# Reading a minibinder's interface with PqqA binding protein

The starting design is a 93-residue minibinder that rests its first and fourth helices against the target, the PqqA binding protein of Pseudomonadota. Its third helix and the following loop add further contacts.

Target sequence: MGTERCNCIKVRGRVLTALTLQSIPRVSPGFRLQYEPAQECHVLLYPEGMVKLNQTAGEILSRCDGQRSVNEVVAELEQAFSTTGLETDVMAFMTLAKEQLWLSWE

Starting binder sequence: NEMFETAVELVKRNMSKEEFKKVYEEAVEKVEKAKSDKEAFETFTKFFNRKAKKNPKAAVAFMVIALGGTLYARSKGELIDFLKELYKKVMSN

Backbone model:
Amino acid sequence: MGTERCNCIKVRGRVLTALTLQSIPRVSPGFRLQYEPAQECHVLLYPEGMVKLNQTAGEILSRCDGQRSVNEVVAELEQAFSTTGLETDVMAFMTLAKEQLWLSWE
Amino acid sequence: NEMFETAVELVKRNMSKEEFKKVYEEAVEKVEKAKSDKEAFETFTKFFNRKAKKNPKAAVAFMVIALGGTLYARSKGELIDFLKELYKKVMSN
Repeated sequence: MGTERCNCIKVRGRVLTALTLQSIPRVSPGFRLQYEPAQECHVLLYPEGMVKLNQTAGEILSRCDGQRSVNEVVAELEQAFSTTGLETDVMAFMTLAKEQLWLSWE
Repeated sequence: NEMFETAVELVKRNMSKEEFKKVYEEAVEKVEKAKSDKEAFETFTKFFNRKAKKNPKAAVAFMVIALGGTLYARSKGELIDFLKELYKKVMSN
């Protein structure tokens, strides 16, 4: 804790947990992921509004339920998208989602 | 801007400069035809959703582009400026 290496942190009381393939991501408690059939997309709902998600973001976030590791999410996405080699790209998105407070992990 | 820089990185990982040039030119052409800001944002989002479906390997790249544009641009003009800055950055390396 006092010697954090990943993503060096100036503010001591806030620990940023590095994302690994073993991390177990979940949509943050302040947001609710919902599918909107009329718009054919997912949205993230929060008290002040909502974020409309494109389809790929919805596919990723809908699998981030606190029960799947990153590598399991990636494997499911690779199967769903019929492709391989998504690990780095998906993890980059998850890092951005954490910056937006949409996603968290321990 | 982390979203913008990540978009650049993902494009470079997943497509050649020639492939991205075609994507860019199509995107600008379609967004410029929009007659309102609302139509421009709808066109922009639909365009990148379709690209992601056609090229699943690059789907995350297209998703980050779409999010970057729609979260930060406030008009048709700013969407086009976002695309132009992205193009310049992708091509400059």

All structures and outcomes here come from computational prediction, and real binding may differ. Every edit is to the binder, and each variant is built on and compared with the best design so far, the incumbent.

## A59S + L67P

In helix 4, Ala59 rests on target Phe81 and Leu67 on target Trp102. What happens with serine and proline in their places?

Predicted affinity falls sharply, and no reliable bound arrangement emerges. Proline probably disrupts the helix, though the serine may contribute to the loss.

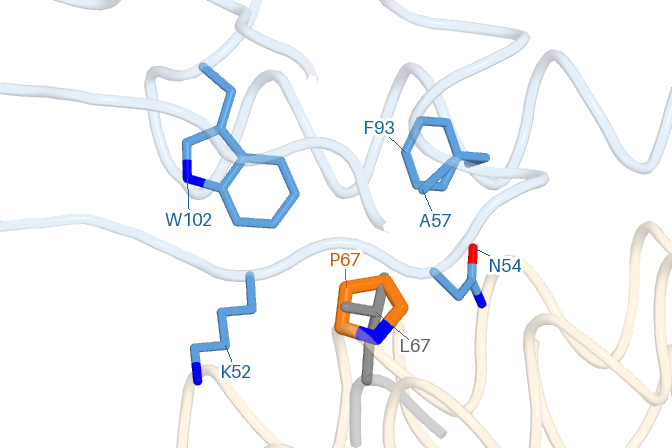
L67P is shown with the old side chain gray, the new one orange, and target residues including Phe93 and Trp102 blue. Throughout, dashed lines are the polar contacts of just the one model drawn; some don't hold up in repeat predictions, and the text doesn't count them.

## N49L + A59M

Asn49 in helix 3 hydrogen-bonds to the backbone of target Gln55, while Ala59 meets target Phe81. How do leucine and methionine compare?

The variant ranks far lower and cannot be placed with confidence. Leucine's side chain cannot hydrogen-bond, and methionine may crowd Phe81, so either could be responsible.

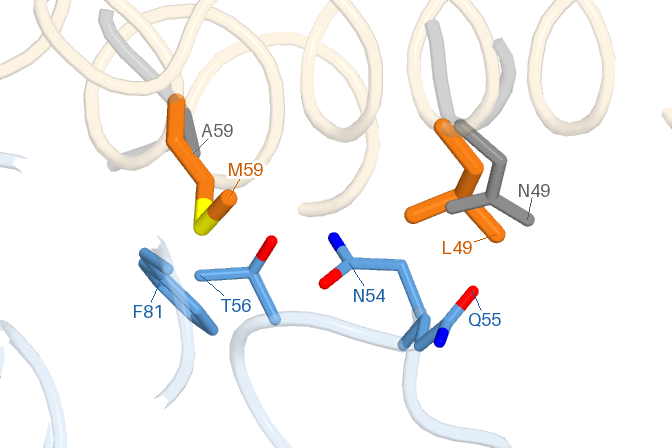
A59M and N49L are laid onto the earlier design's pose beside target Asn54, Gln55, Thr56 and Phe81.

## L10Y

Leu10 in helix 1 lies against target Asp89. What does tyrosine do here?

It brings a large predicted loss, leaving the binder's placement uncertain. The ring may be too bulky for the space leucine fills.

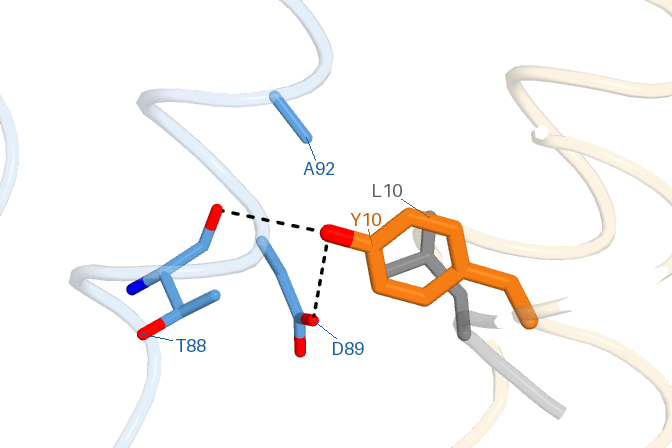
L10Y appears with target Thr88, Asp89 and Ala92.

## E2F + R13H

In helix 1, Glu2 sits near the like-charged target Glu99, while Arg13 touches target Thr88 and forms a salt bridge with Asp89. How do phenylalanine and histidine fare?

The pair underperforms badly in silico, with no dependable complex. Histidine, shorter and mostly neutral, probably cannot keep the bridge, but its effect is not separated from phenylalanine's.

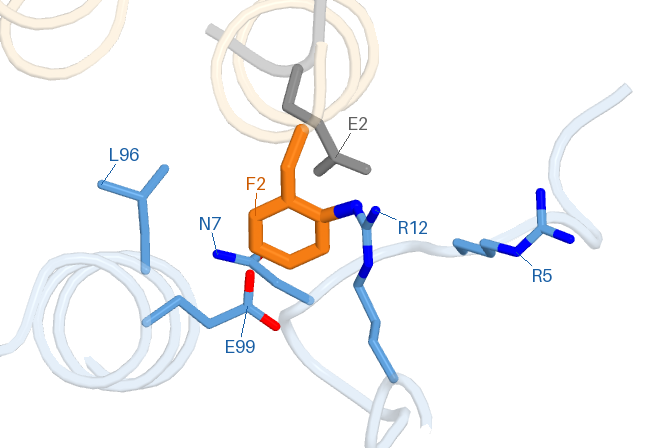
E2F is drawn with target residues including Leu96 and Glu99.

## L67K

What if Leu67, the helix 4 partner of target Trp102, becomes lysine?

The edit is predicted to weaken binding greatly, and no clear pose remains. Burying a charge against the aromatic ring is a likely cost.

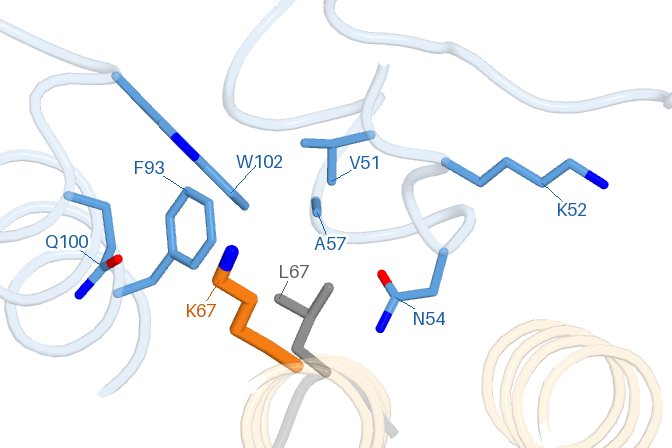
L67K is shown among target residues including Lys52, Phe93 and Trp102.

## V60H + M63L

In helix 4, Val60 contacts target Asp89. Met63 nestles among target Asn54, Thr56, Ala57 and Phe93, its backbone hydrogen-bonded to Asn54. What follows from histidine and leucine?

Predicted affinity drops steeply, and the docking is unresolved. Histidine may be too large, or branched leucine may fit poorly where flexible methionine reaches.

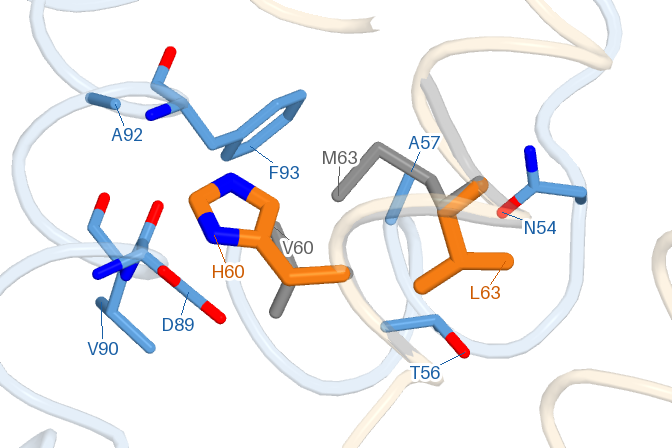
M63L and V60H are overlaid on the earlier design's pose near target Asn54, Ala57, Asp89 and Phe93.

## K57H

Lys57, in the loop before helix 4, only grazes target Thr83, Leu86 and Asp89. Does histidine make a difference?

Yes, there is a large predicted loss. His57 still brushes Thr83 and Asp89, but binder Lys53 loses its hydrogen bond to target Gln55, and binder Ala59 leaves target Phe81. The edit may shift how the binder sits.

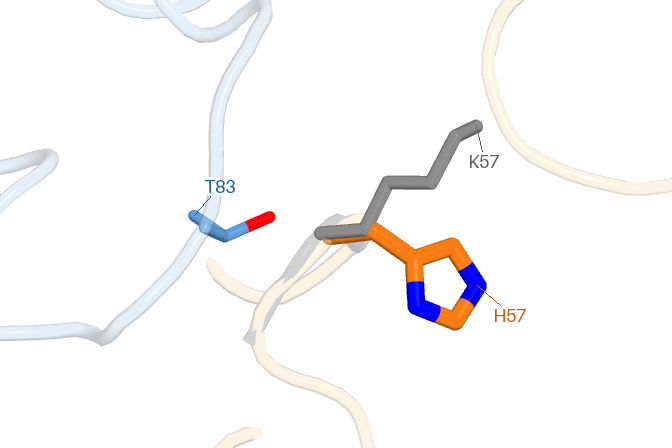
K57H appears beside target Thr83.

## K57N

How does asparagine do in place of the same lightly touching Lys57?

It also ranks far lower. Asn57 skims target Thr83 and Asp89, so the contacts explain little. Both replacements remove a positive charge, which may attract Asp89 from a distance.

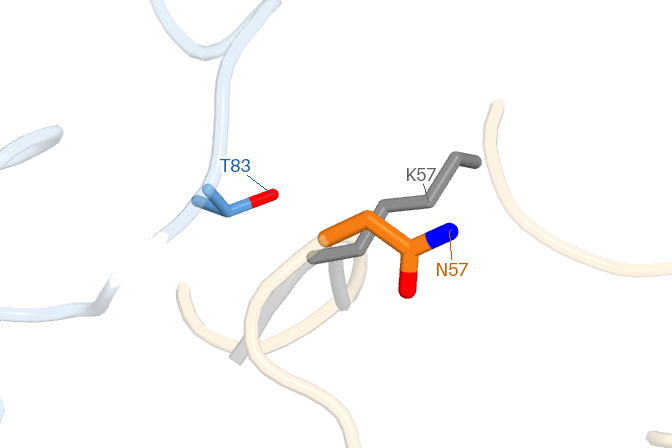
K57N is drawn with target Thr83.

## E2R + A66N

Glu2 faces target Glu99, and Ala66 in helix 4 hardly reaches target Asn54. What do arginine and asparagine change?

They give a large predicted gain, and this variant becomes the incumbent. Arg2 lies against Glu99 in a salt bridge, while Asn66 packs against Asn54. Relieved repulsion and closer packing could both contribute.

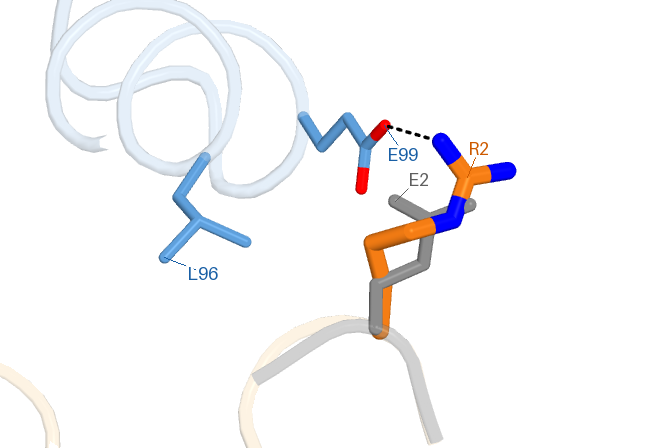
E2R is shown with target Leu96 and Glu99.

## K57E

Lys57 still skirts target Thr83, Leu86 and Asp89. What happens when glutamate reverses its charge?

Predicted affinity falls far below the new incumbent's. Glu57 keeps the same faint contacts, which suggests an electrostatic cause, perhaps repulsion from Asp89.

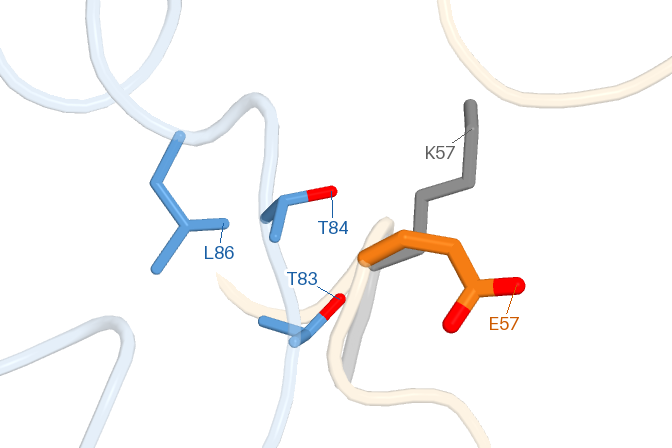
K57E appears with target Thr83, Thr84 and Leu86.

## N49V + L71A

Asn49 now only brushes target Asn54 and Gln55, while Leu71 in helix 4 leans on target Trp102. How do valine and alanine compare?

The variant underperforms by a wide margin in silico and has no trustworthy pose. Alanine probably leaves Trp102 less covered, although valine, nonpolar and less suited to helices, may also cost something.

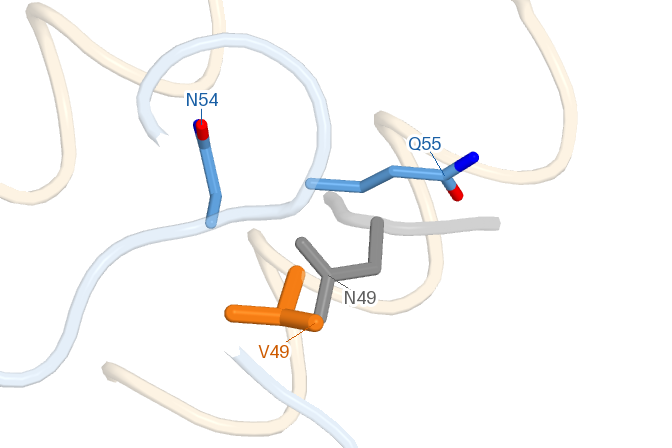
N49V is drawn beside target Asn54 and Gln55.

## K57Q

What does glutamine make of Lys57's glancing contact with target Thr83, Leu86 and Asp89?

The variant ranks lower, even though Gln57 gains a hydrogen bond to Thr83. That bond may partly offset the missing charge, since this loss is milder than the others at this position.

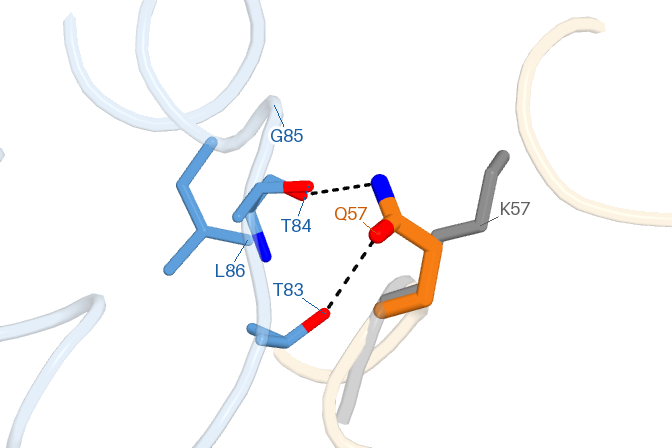
K57Q is shown with target Thr83, Thr84, Gly85 and Leu86.

## R2M

Arg2 forms a salt bridge with target Glu99. What if uncharged methionine takes over?

Predicted affinity is about unchanged, and the incumbent keeps Arg2. Met2 lies against target Thr95, Leu96 and Glu99, so packing can apparently stand in for the bridge.

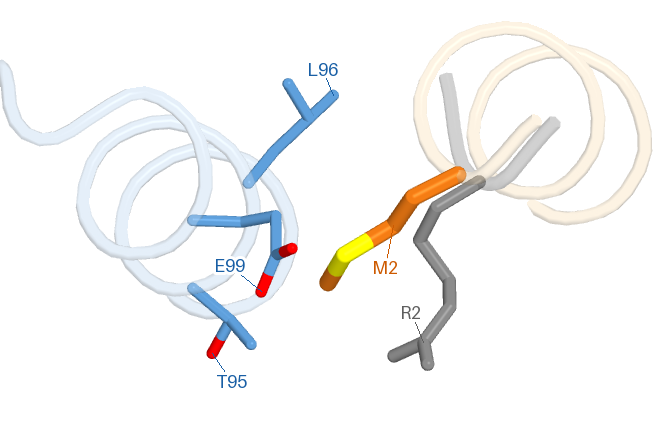
R2M appears with target Thr95, Leu96 and Glu99.

## R2N + N14K + L67Y

Arg2 pairs with target Glu99, Asn14 in helix 1 hydrogen-bonds to target Asp89, and Leu67 meets target Trp102. How do asparagine, lysine and tyrosine fare together?

They are predicted to weaken binding. Asn2 hydrogen-bonds to Glu99, Lys14 bridges to Asp89 and bonds to the target's Gly85 backbone, and Tyr67 bonds to the target's Asn54 backbone while still touching Trp102.

However, binder Arg13 loses its bridge to Asp89, and Asn54 loses both the backbone bond from binder Met63 and the packing of binder Asn66. The new contacts may displace more useful ones.

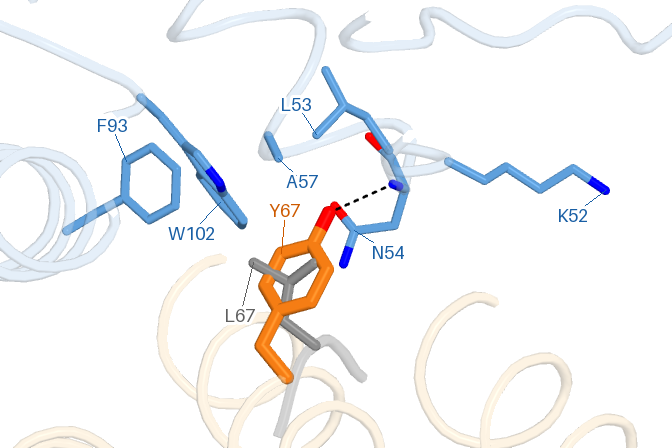
L67Y is drawn among target residues including Asn54, Ala57 and Trp102.

## N49D + K53R + N66S

Asn49 lightly touches target Asn54 and Gln55, its helix 3 neighbor Lys53 hydrogen-bonds to Gln55, and Asn66 rests on Asn54. What comes of aspartate, arginine and serine?

Predicted affinity rises, and all three edits pass into the incumbent. Asp49 hydrogen-bonds to the Gln55 backbone, Arg53 keeps a bond to Gln55, and Ser66 scarcely reaches Asn54. A firmer hold on Gln55 is plausible, but no edit is tested alone.

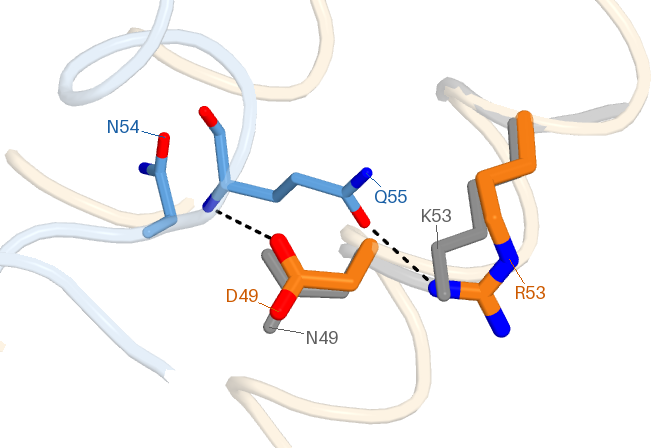
N49D and K53R are shown with target Asn54 and Gln55.

## R2Y + T6H + L67I

Arg2 bridges to target Glu99, Thr6 in helix 1 sits on target Leu96, and Leu67 contacts target Trp102. What do tyrosine, histidine and isoleucine bring?

The result is a large predicted loss with no well-defined complex. Two new rings may crowd helix 1's contacts, or isoleucine's branching may suit Trp102 poorly.

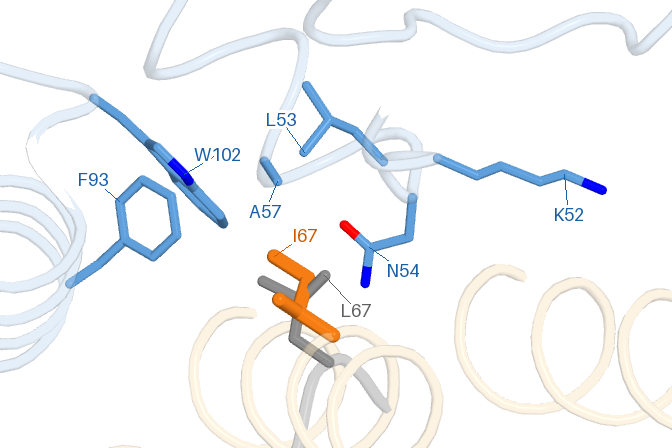
L67I appears among target residues including Asn54, Phe93 and Trp102.

## R13V + V64W + L71P

Arg13 pairs with target Asp89, while in helix 4 Val64 touches target Leu96 and Leu71 touches target Trp102. How does the binder respond to valine, tryptophan and proline?

It ranks far lower, with its position on the target unresolved. A lost salt bridge, an oversized ring and a distorted helix are all possible causes.

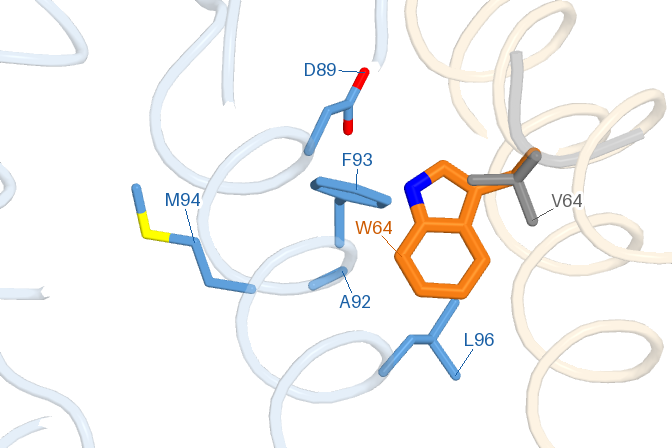
V64W is laid onto the earlier design's pose near target Ala92, Phe93 and Leu96.

## S66D

Ser66 makes only marginal contact with target Asn54. What does aspartate do here?

It outperforms the incumbent in silico and is kept. Asp66 packs against Asn54 and hydrogen-bonds to it, and binder Thr45 in helix 3 now touches Asn54 too. The carboxylate probably reaches an amide that serine is too short to engage.

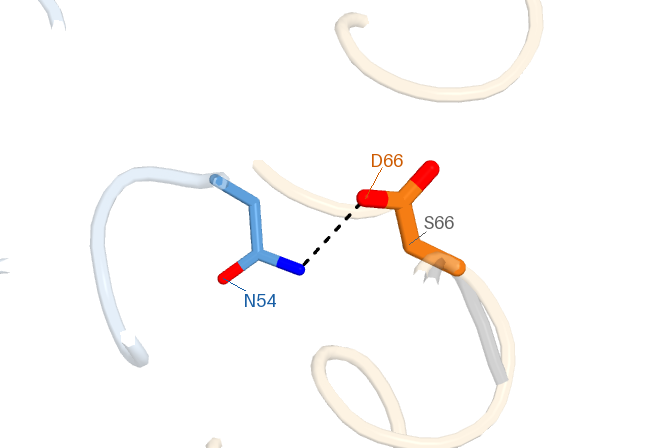
S66D is drawn beside target Asn54.

## The resulting design

The best design overall carries E2R + N49D + K53R + A66D and ranks far higher than the start.

Its sequence: NRMFETAVELVKRNMSKEEFKKVYEEAVEKVEKAKSDKEAFETFTKFFDRKARKNPKAAVAFMVIDLGGTLYARSKGELIDFLKELYKKVMSN

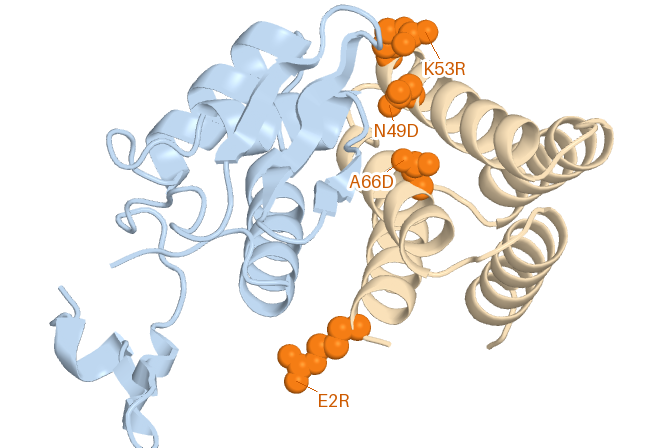
The whole final complex shows the target in pale blue and the binder in pale orange, with side chains that differ from the start as orange spheres.

## What this target wants

The predictions favor a nonpolar face on binder helix 4: Ala59 on target Phe81, Met63 reaching Phe93, Val64 on Leu96, and Leu67 and Leu71 on Trp102.

Around that face they favor matched polar partners. Binder Asp66 engages target Asn54, binder Asp49 and Arg53 hold target Gln55, and binder Arg13 and Asn14 hold target Asp89. Near target Glu99, arginine and methionine serve about equally at binder position 2. Binder Lys57 outranks every replacement tried despite its faint contacts, probably because of its charge.

Single edits argue against removing that lysine, placing lysine at position 67 or putting tyrosine at position 10. Combined edits suggest, less firmly, avoiding proline in helix 4, bulky residues at its small packing positions, and new hydrogen bonds that come at the expense of existing ones.